# Minibinder variants against Aquificota dCTP deaminase

The target is dCTP deaminase from Aquificota.

Target sequence: MILSDKKIEEYIEKNLIEISPFDKELQLQKNSIDIRTSNRYHRYPKDIELEIEMLDPRNPYMNILEQDYISDKGAVLEPRKFFIVESLEYIKVPENIAIYIQPKFRLARMGLQIVNTGWIESGFEGNLEICIYNANEMPIRIFPEMRVCHIFFEEIK

Starting binder sequence: SKKAIYAQINATLAQERAIKRAATVVIEKIDAKILAYKQDKDDPKKNLKMIKKYYKERKGVVQAVDPELAILDAKLAELHAQLN

Modelled complex:
Amino acid sequence: MILSDKKIEEYIEKNLIEISPFDKELQLQKNSIDIRTSNRYHRYPKDIELEIEMLDPRNPYMNILEQDYISDKGAVLEPRKFFIVESLEYIKVPENIAIYIQPKFRLARMGLQIVNTGWIESGFEGNLEICIYNANEMPIRIFPEMRVCHIFFEEIK
Amino acid sequence: SKKAIYAQINATLAQERAIKRAATVVIEKIDAKILAYKQDKDDPKKNLKMIKKYYKERKGVVQAVDPELAILDAKLAELHAQLN
């Protein structure tokens, strides 16, 4: 069962769900919590710097992701590129609560997709890594502390 | 007390934001130079060389903050563990 806003509040009050920082007026929705970007993200090297031809998913040592930072003026997410943005919020859920993640509809209409699996296993603790992809032909500007997605909490029986 | 732990978390997050913000001021200046060379049509080979140079400088700025953030990330992890 997906938690209602009242259950989400109750679980936060009882420290069963931890979210930090948390702005209830900004983030709490009827049955979800809006999650914000931080200013730390990962991306692949710029085309001009890329020295490899292909990613091999069987190679655990092939990690060419580069860390980067989003200024107050925003970072430009070019068409058909993606960022792995760290959430502003640290999140902790108990072993019987899983998390679903979905894009904000307003951003989805701009062609911003979330390419995560859509499921975060129960007992998760940490900042979310939000993989955002620009499916549009126009650049999309990404700002720090921007509400980019919302999460739903489901109890596992 | 949990109130004291949350206060330390918030202070540590503020330190991280300040470090990241200082880095982005420098990054913005480098990005402006890169954009200017991308828009310059006079000498494509020189412009490509300069763009590569500034991307290397930019990468150095980003990497310089990594050790500072790693210390604060470790402190945040310790503080969150104290809440359990």

All structures and binding outcomes described here are computed predictions, and none has been measured experimentally.

## K2R and T24S

Swapping K2R and T24S together in the binder's first helix leaves predicted binding about unchanged from the starting design, which remains the baseline. Lys2 only grazes the target's Asn15, whereas Arg2 lies against it and forms a hydrogen bond. Thr24 contacts the target's Tyr69 and Ser71, and the smaller Ser24 keeps only Ser71, while binder Ile27 picks up Tyr69. These changes may offset each other, or each may matter little.

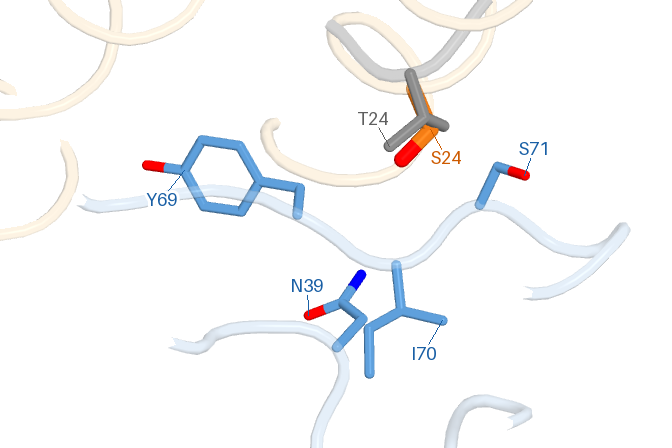
T24S is shown with the old side chain in gray, the new one in orange, and target residues Asn39, Tyr69, Ile70 and Ser71 in blue. The close-ups each come from a single predicted structure, whose polar contacts are dashed; a bond that most other predictions lack is treated as absent in the text.

## T24I

The T24I design ranks about level with the baseline and is not kept. Like threonine, isoleucine rests against the target's Tyr69 and Ser71, which suggests that the hydroxyl is dispensable. Elsewhere, binder Arg21 loses its salt bridge to target Asp72, and binder Glu28 its contact with target Lys73.

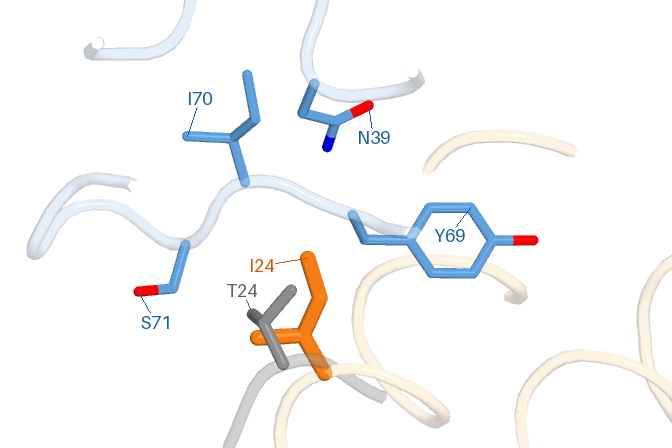
T24I is shown beside target Asn39, Tyr69, Ile70 and Ser71.

## K20D and L48W

With K20D in the first helix and L48W in the second, predicted binding is reduced, and both swaps are dropped. In the baseline, Lys20 hydrogen-bonds to the target's Asn39 and lies along its Arg40 and Tyr69, while binder Leu48 meets target Ile48. The variant cannot be placed reliably on the target. Aspartate may be too short, or tryptophan too bulky, but their effects cannot be separated.

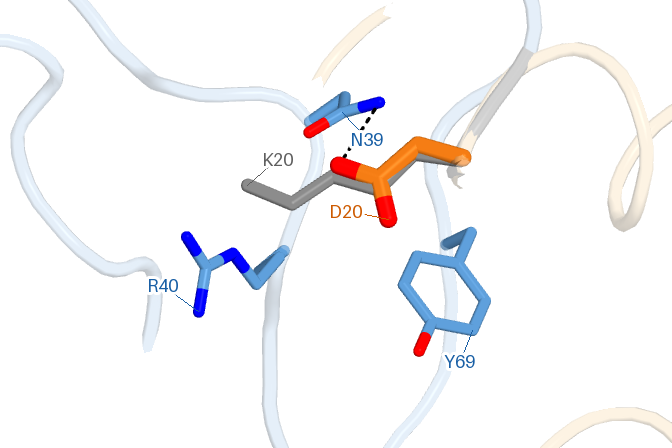
K20D is shown with target Asn39, Arg40 and Tyr69.

## E28K

E28K, in the first helix, scores below the baseline and is set aside. Glu28 hydrogen-bonds to the target's Ser71 and sits against its Lys73. A lysine could disturb that bond and bring like charges together, although the variant has no dependable predicted arrangement in which to check this.

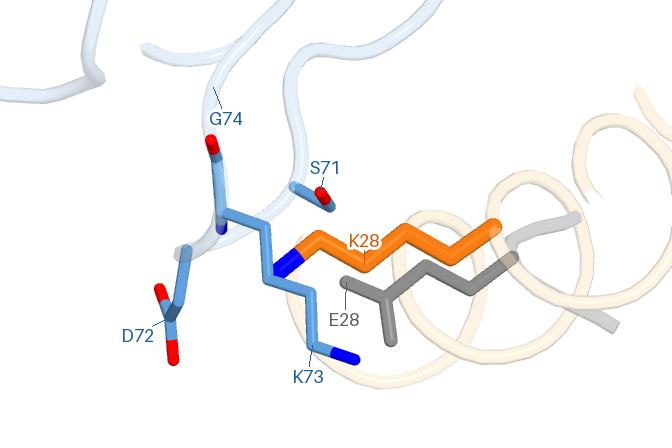
E28K is overlaid on the earlier design's pose, near target Ser71, Asp72, Lys73 and Gly74.

## V62S

Computed binding goes down with V62S, so valine stays. Val62, in the second helix, presses against the target's Tyr69. The variant's position on the target is uncertain, but a small polar serine plausibly covers this aromatic residue less well than a branched hydrophobic side chain.

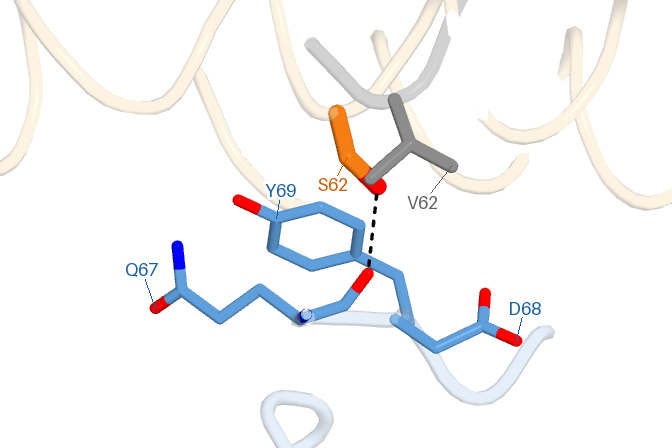
V62S is shown next to target Gln67, Asp68 and Tyr69.

## R17E

R17E leaves predicted binding essentially unchanged and is not carried forward. Arg17, in the first helix, makes only marginal contact with the target's Glu145, and Glu17 instead hydrogen-bonds to the target's Asn39. In this baseline, the position appears to accept either charge.

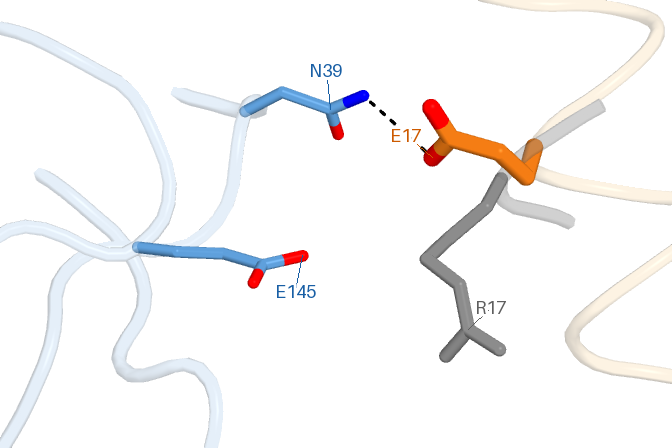
R17E is shown with target Asn39 and Glu145.

## K59H

The K59H design ranks lower, and the baseline stands. Lys59 reaches from the second helix to form a salt bridge with the target's Glu66. No reliable complex emerges with histidine, which is shorter and mostly uncharged and so probably cannot sustain that pairing.

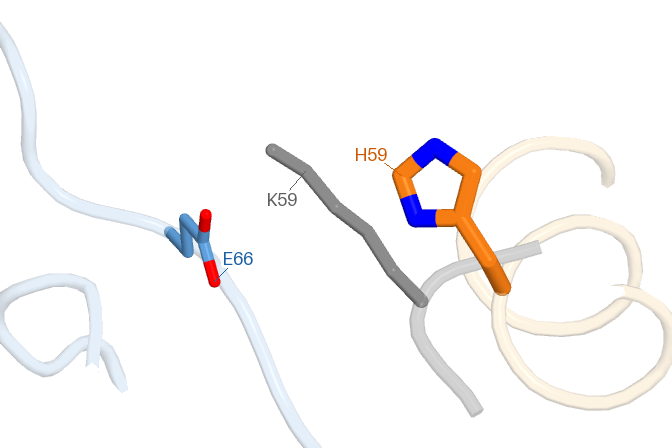
K59H is shown near target Glu66.

## K2R and K52L

Combining K2R with K52L improves predicted binding, and this design becomes the baseline. Arg2 again gains a hydrogen bond and closer contact with the target's Asn15. In the second helix, Leu52 only brushes the target's Ile48, which Lys52 lay against, and binder Asn84 settles onto target Lys92. Neither swap is tested alone, and K2R brought no gain alongside T24S, so the credit stays with the pair.

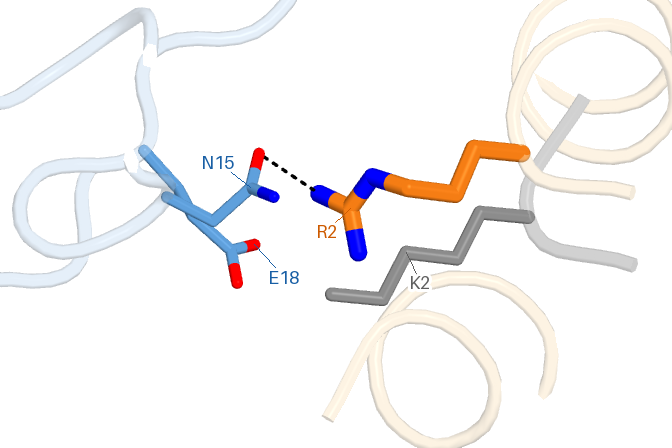
K2R is shown with target Asn15 and Glu18.

## L83K

L83K, at the end of the second helix, scores below the baseline and is discarded. Leu83 scarcely reaches the target's Glu18, whereas Lys83 forms a salt bridge with it. The contacts do not explain the decline, and an added charge pair evidently does not guarantee better predicted binding.

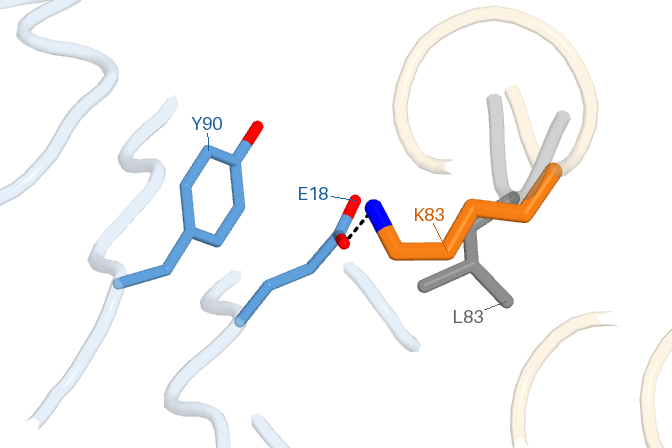
L83K is shown beside target Glu18 and Tyr90.

## K59R

Computed binding goes up with K59R, which joins the baseline. Arg59 preserves the salt bridge to the target's Glu66 and also packs against that residue. Taken with the histidine result, this suggests that the site favors a long, positively charged side chain, with arginine's broad guanidinium group offering more contact than lysine's amine.

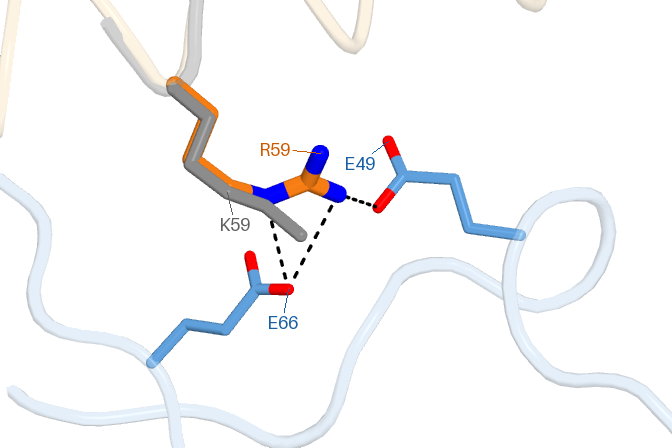
K59R is shown with target Glu49 and Glu66.

## K20V

The K20V design is predicted to bind better and becomes the baseline. Val20 gives up the hydrogen bond to the target's Asn39 but still touches both Asn39 and Tyr69, and it removes a positive charge from beside the target's Arg40. Relief of that repulsion, with packing preserved, is a likely reason for the gain.

Elsewhere, binder Leu69 and Leu83 gain contact with target Arg40 and Glu18, respectively. Binder Thr24 parts from target Tyr69, and binder Asp66 loses its hydrogen bond to target Gln67.

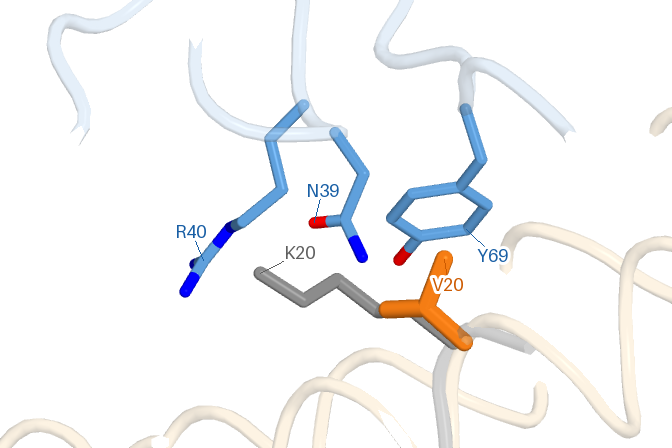
K20V is shown among target Asn39, Arg40 and Tyr69.

## Y55K and L83A

Together, the second-helix swaps Y55K and L83A reduce predicted binding, and neither is kept. Tyr55 spreads across the target's Lys46, Ile48 and Glu49, and Lys55 trades this for a salt bridge to the target's Asp47. Ala83 largely loses leucine's contact with target Glu18, which now hydrogen-bonds to binder His80 and Asn84. The salt bridges from binder Arg2 to target Glu18 and from binder Arg59 to target Glu66 also disappear. Lost packing may contribute, but either swap could be responsible.

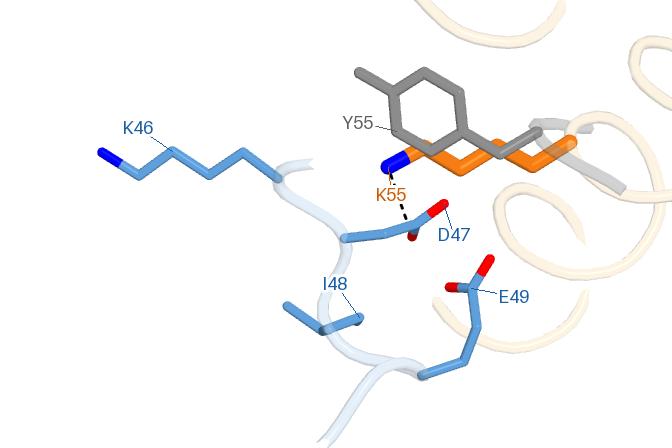
Y55K is shown with target Lys46, Asp47, Ile48 and Glu49.

## V20W and R58H

A design carrying V20W and R58H ranks lower, leaving the baseline in place. Trp20 keeps valine's contacts and extends to the target's Arg40, which loses its contact with binder Leu69. In the second helix, His58 avoids the like-charge approach of Arg58 to target Arg43, but replaces a salt bridge to target Asp68 with a hydrogen bond and packing. Binder Val62 also comes against that aspartate. Crowding by tryptophan and the missing salt bridge are both possible causes.

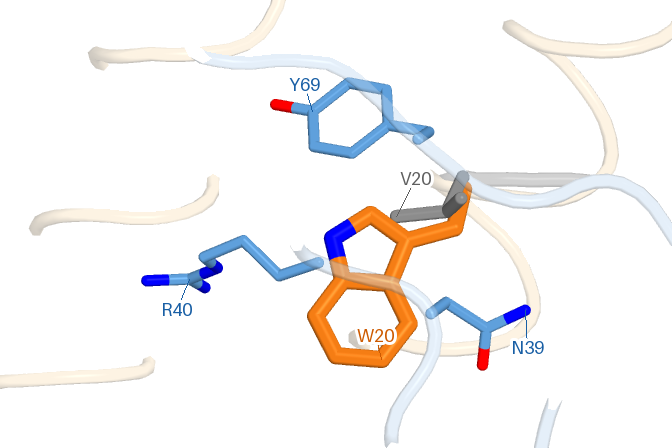
V20W is shown near target Asn39, Arg40 and Tyr69.

## R17K and V65G

With R17K and V65G, the design scores above the baseline and replaces it. Arg17 by now forms a salt bridge with the target's Glu145, and Lys17 retains it. In the second helix, Gly65 gives up most of valine's contact with the target's Tyr69, while binder Ala23 and Thr24 close onto that tyrosine and binder Arg59 gains packing against target Glu66. Removing the valine side chain may let the first helix sit closer, although no design isolates either swap.

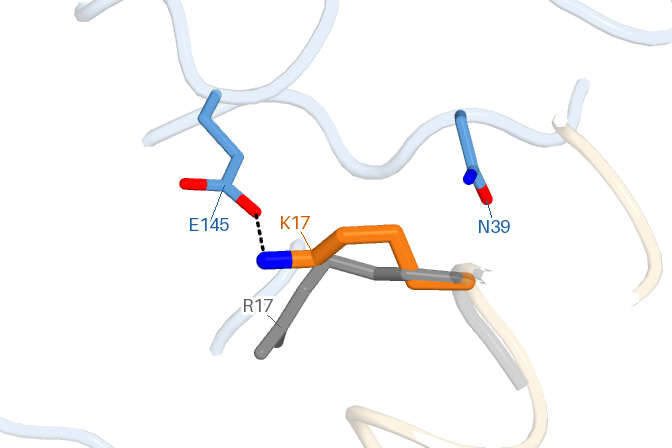
R17K is shown with target Asn39 and Glu145.

## E28K on the updated baseline

On this baseline, E28K leaves computed binding about the same and is not adopted. Glu28 has a hydrogen bond to the target's Ser71 and a salt bridge to its Lys73, whereas Lys28 merely skims Lys73. The same swap ranked lower earlier, so charge reversal here is not always costly. The rest of the interface may now compensate for it.

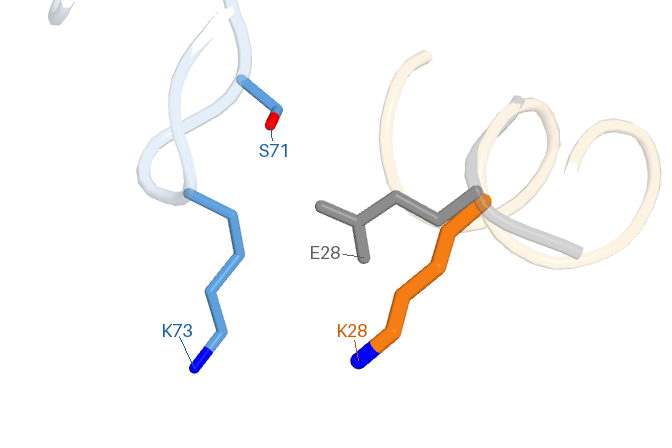
E28K is shown beside target Ser71 and Lys73.

## R21Y

Predicted binding holds roughly steady with R21Y in the first helix, and the baseline is retained. Tyr21 hardly reaches the target's Asp72, arginine's salt-bridge partner, and binder Thr24 loses contact with target Tyr69. As with T24I, this salt bridge appears dispensable.

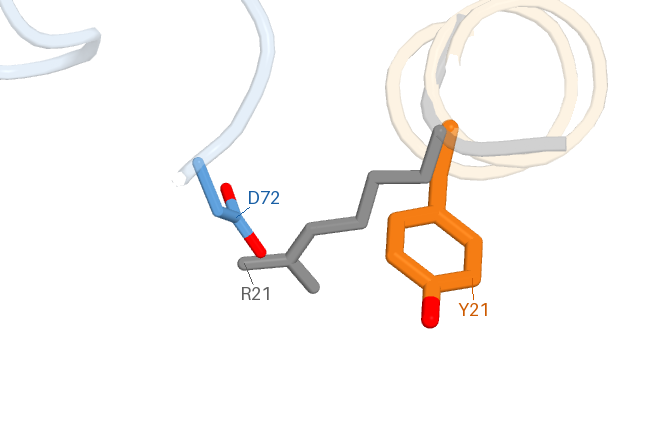
R21Y is shown near target Asp72.

## The design with K2R, R17K, K20V, K52L, K59R and V65G

The best design overall carries these six swaps. It ranks far above the start, and its interface is predicted with confidence.

Final binder sequence: SRKAIYAQINATLAQEKAIVRAATVVIEKIDAKILAYKQDKDDPKKNLKMILKYYKERRGVVQAGDPELAILDAKLAELHAQLN

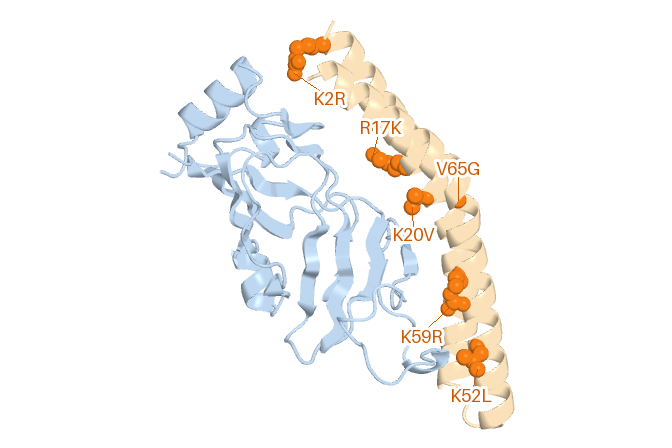
The whole final complex is shown with the target in pale blue, the binder in pale orange, and side chains that differ from the start as orange spheres.

## What the predictions favor

The predictions favor compact, largely nonpolar side chains around the target's Tyr69, supplied by binder Val20, Ala23, Thr24, Val62 and Leu69. Valine is preferred over lysine at position 20 and over serine at 62, while position 24 is more tolerant. A second packing patch places binder Ile51, Leu52 and Tyr55 on the target's Ile48.

The clearest charge preference is at binder position 59, where arginine pairs with the target's Glu49 and Glu66. Binder Glu16 and Asp73 pair with target Arg40, though neither is varied, and binder Arg58 pairs with target Asp68. The salt bridges from binder positions 21 and 28 can each be lost from the best design at little predicted cost. The binder's Arg2 with Leu52, and Lys17 with Gly65, are supported only as pairs.

The single swaps argue against serine at binder position 62, histidine at 59 and lysine at 83, and lysine at 28 is a risk that depends on the rest of the binder. The predictions also disfavor K20D with L48W, Y55K with L83A, and V20W with R58H. Overall, they favor preserving packing and keeping positive charge at position 20 away from the target's Arg40 over simply adding bulk or salt bridges.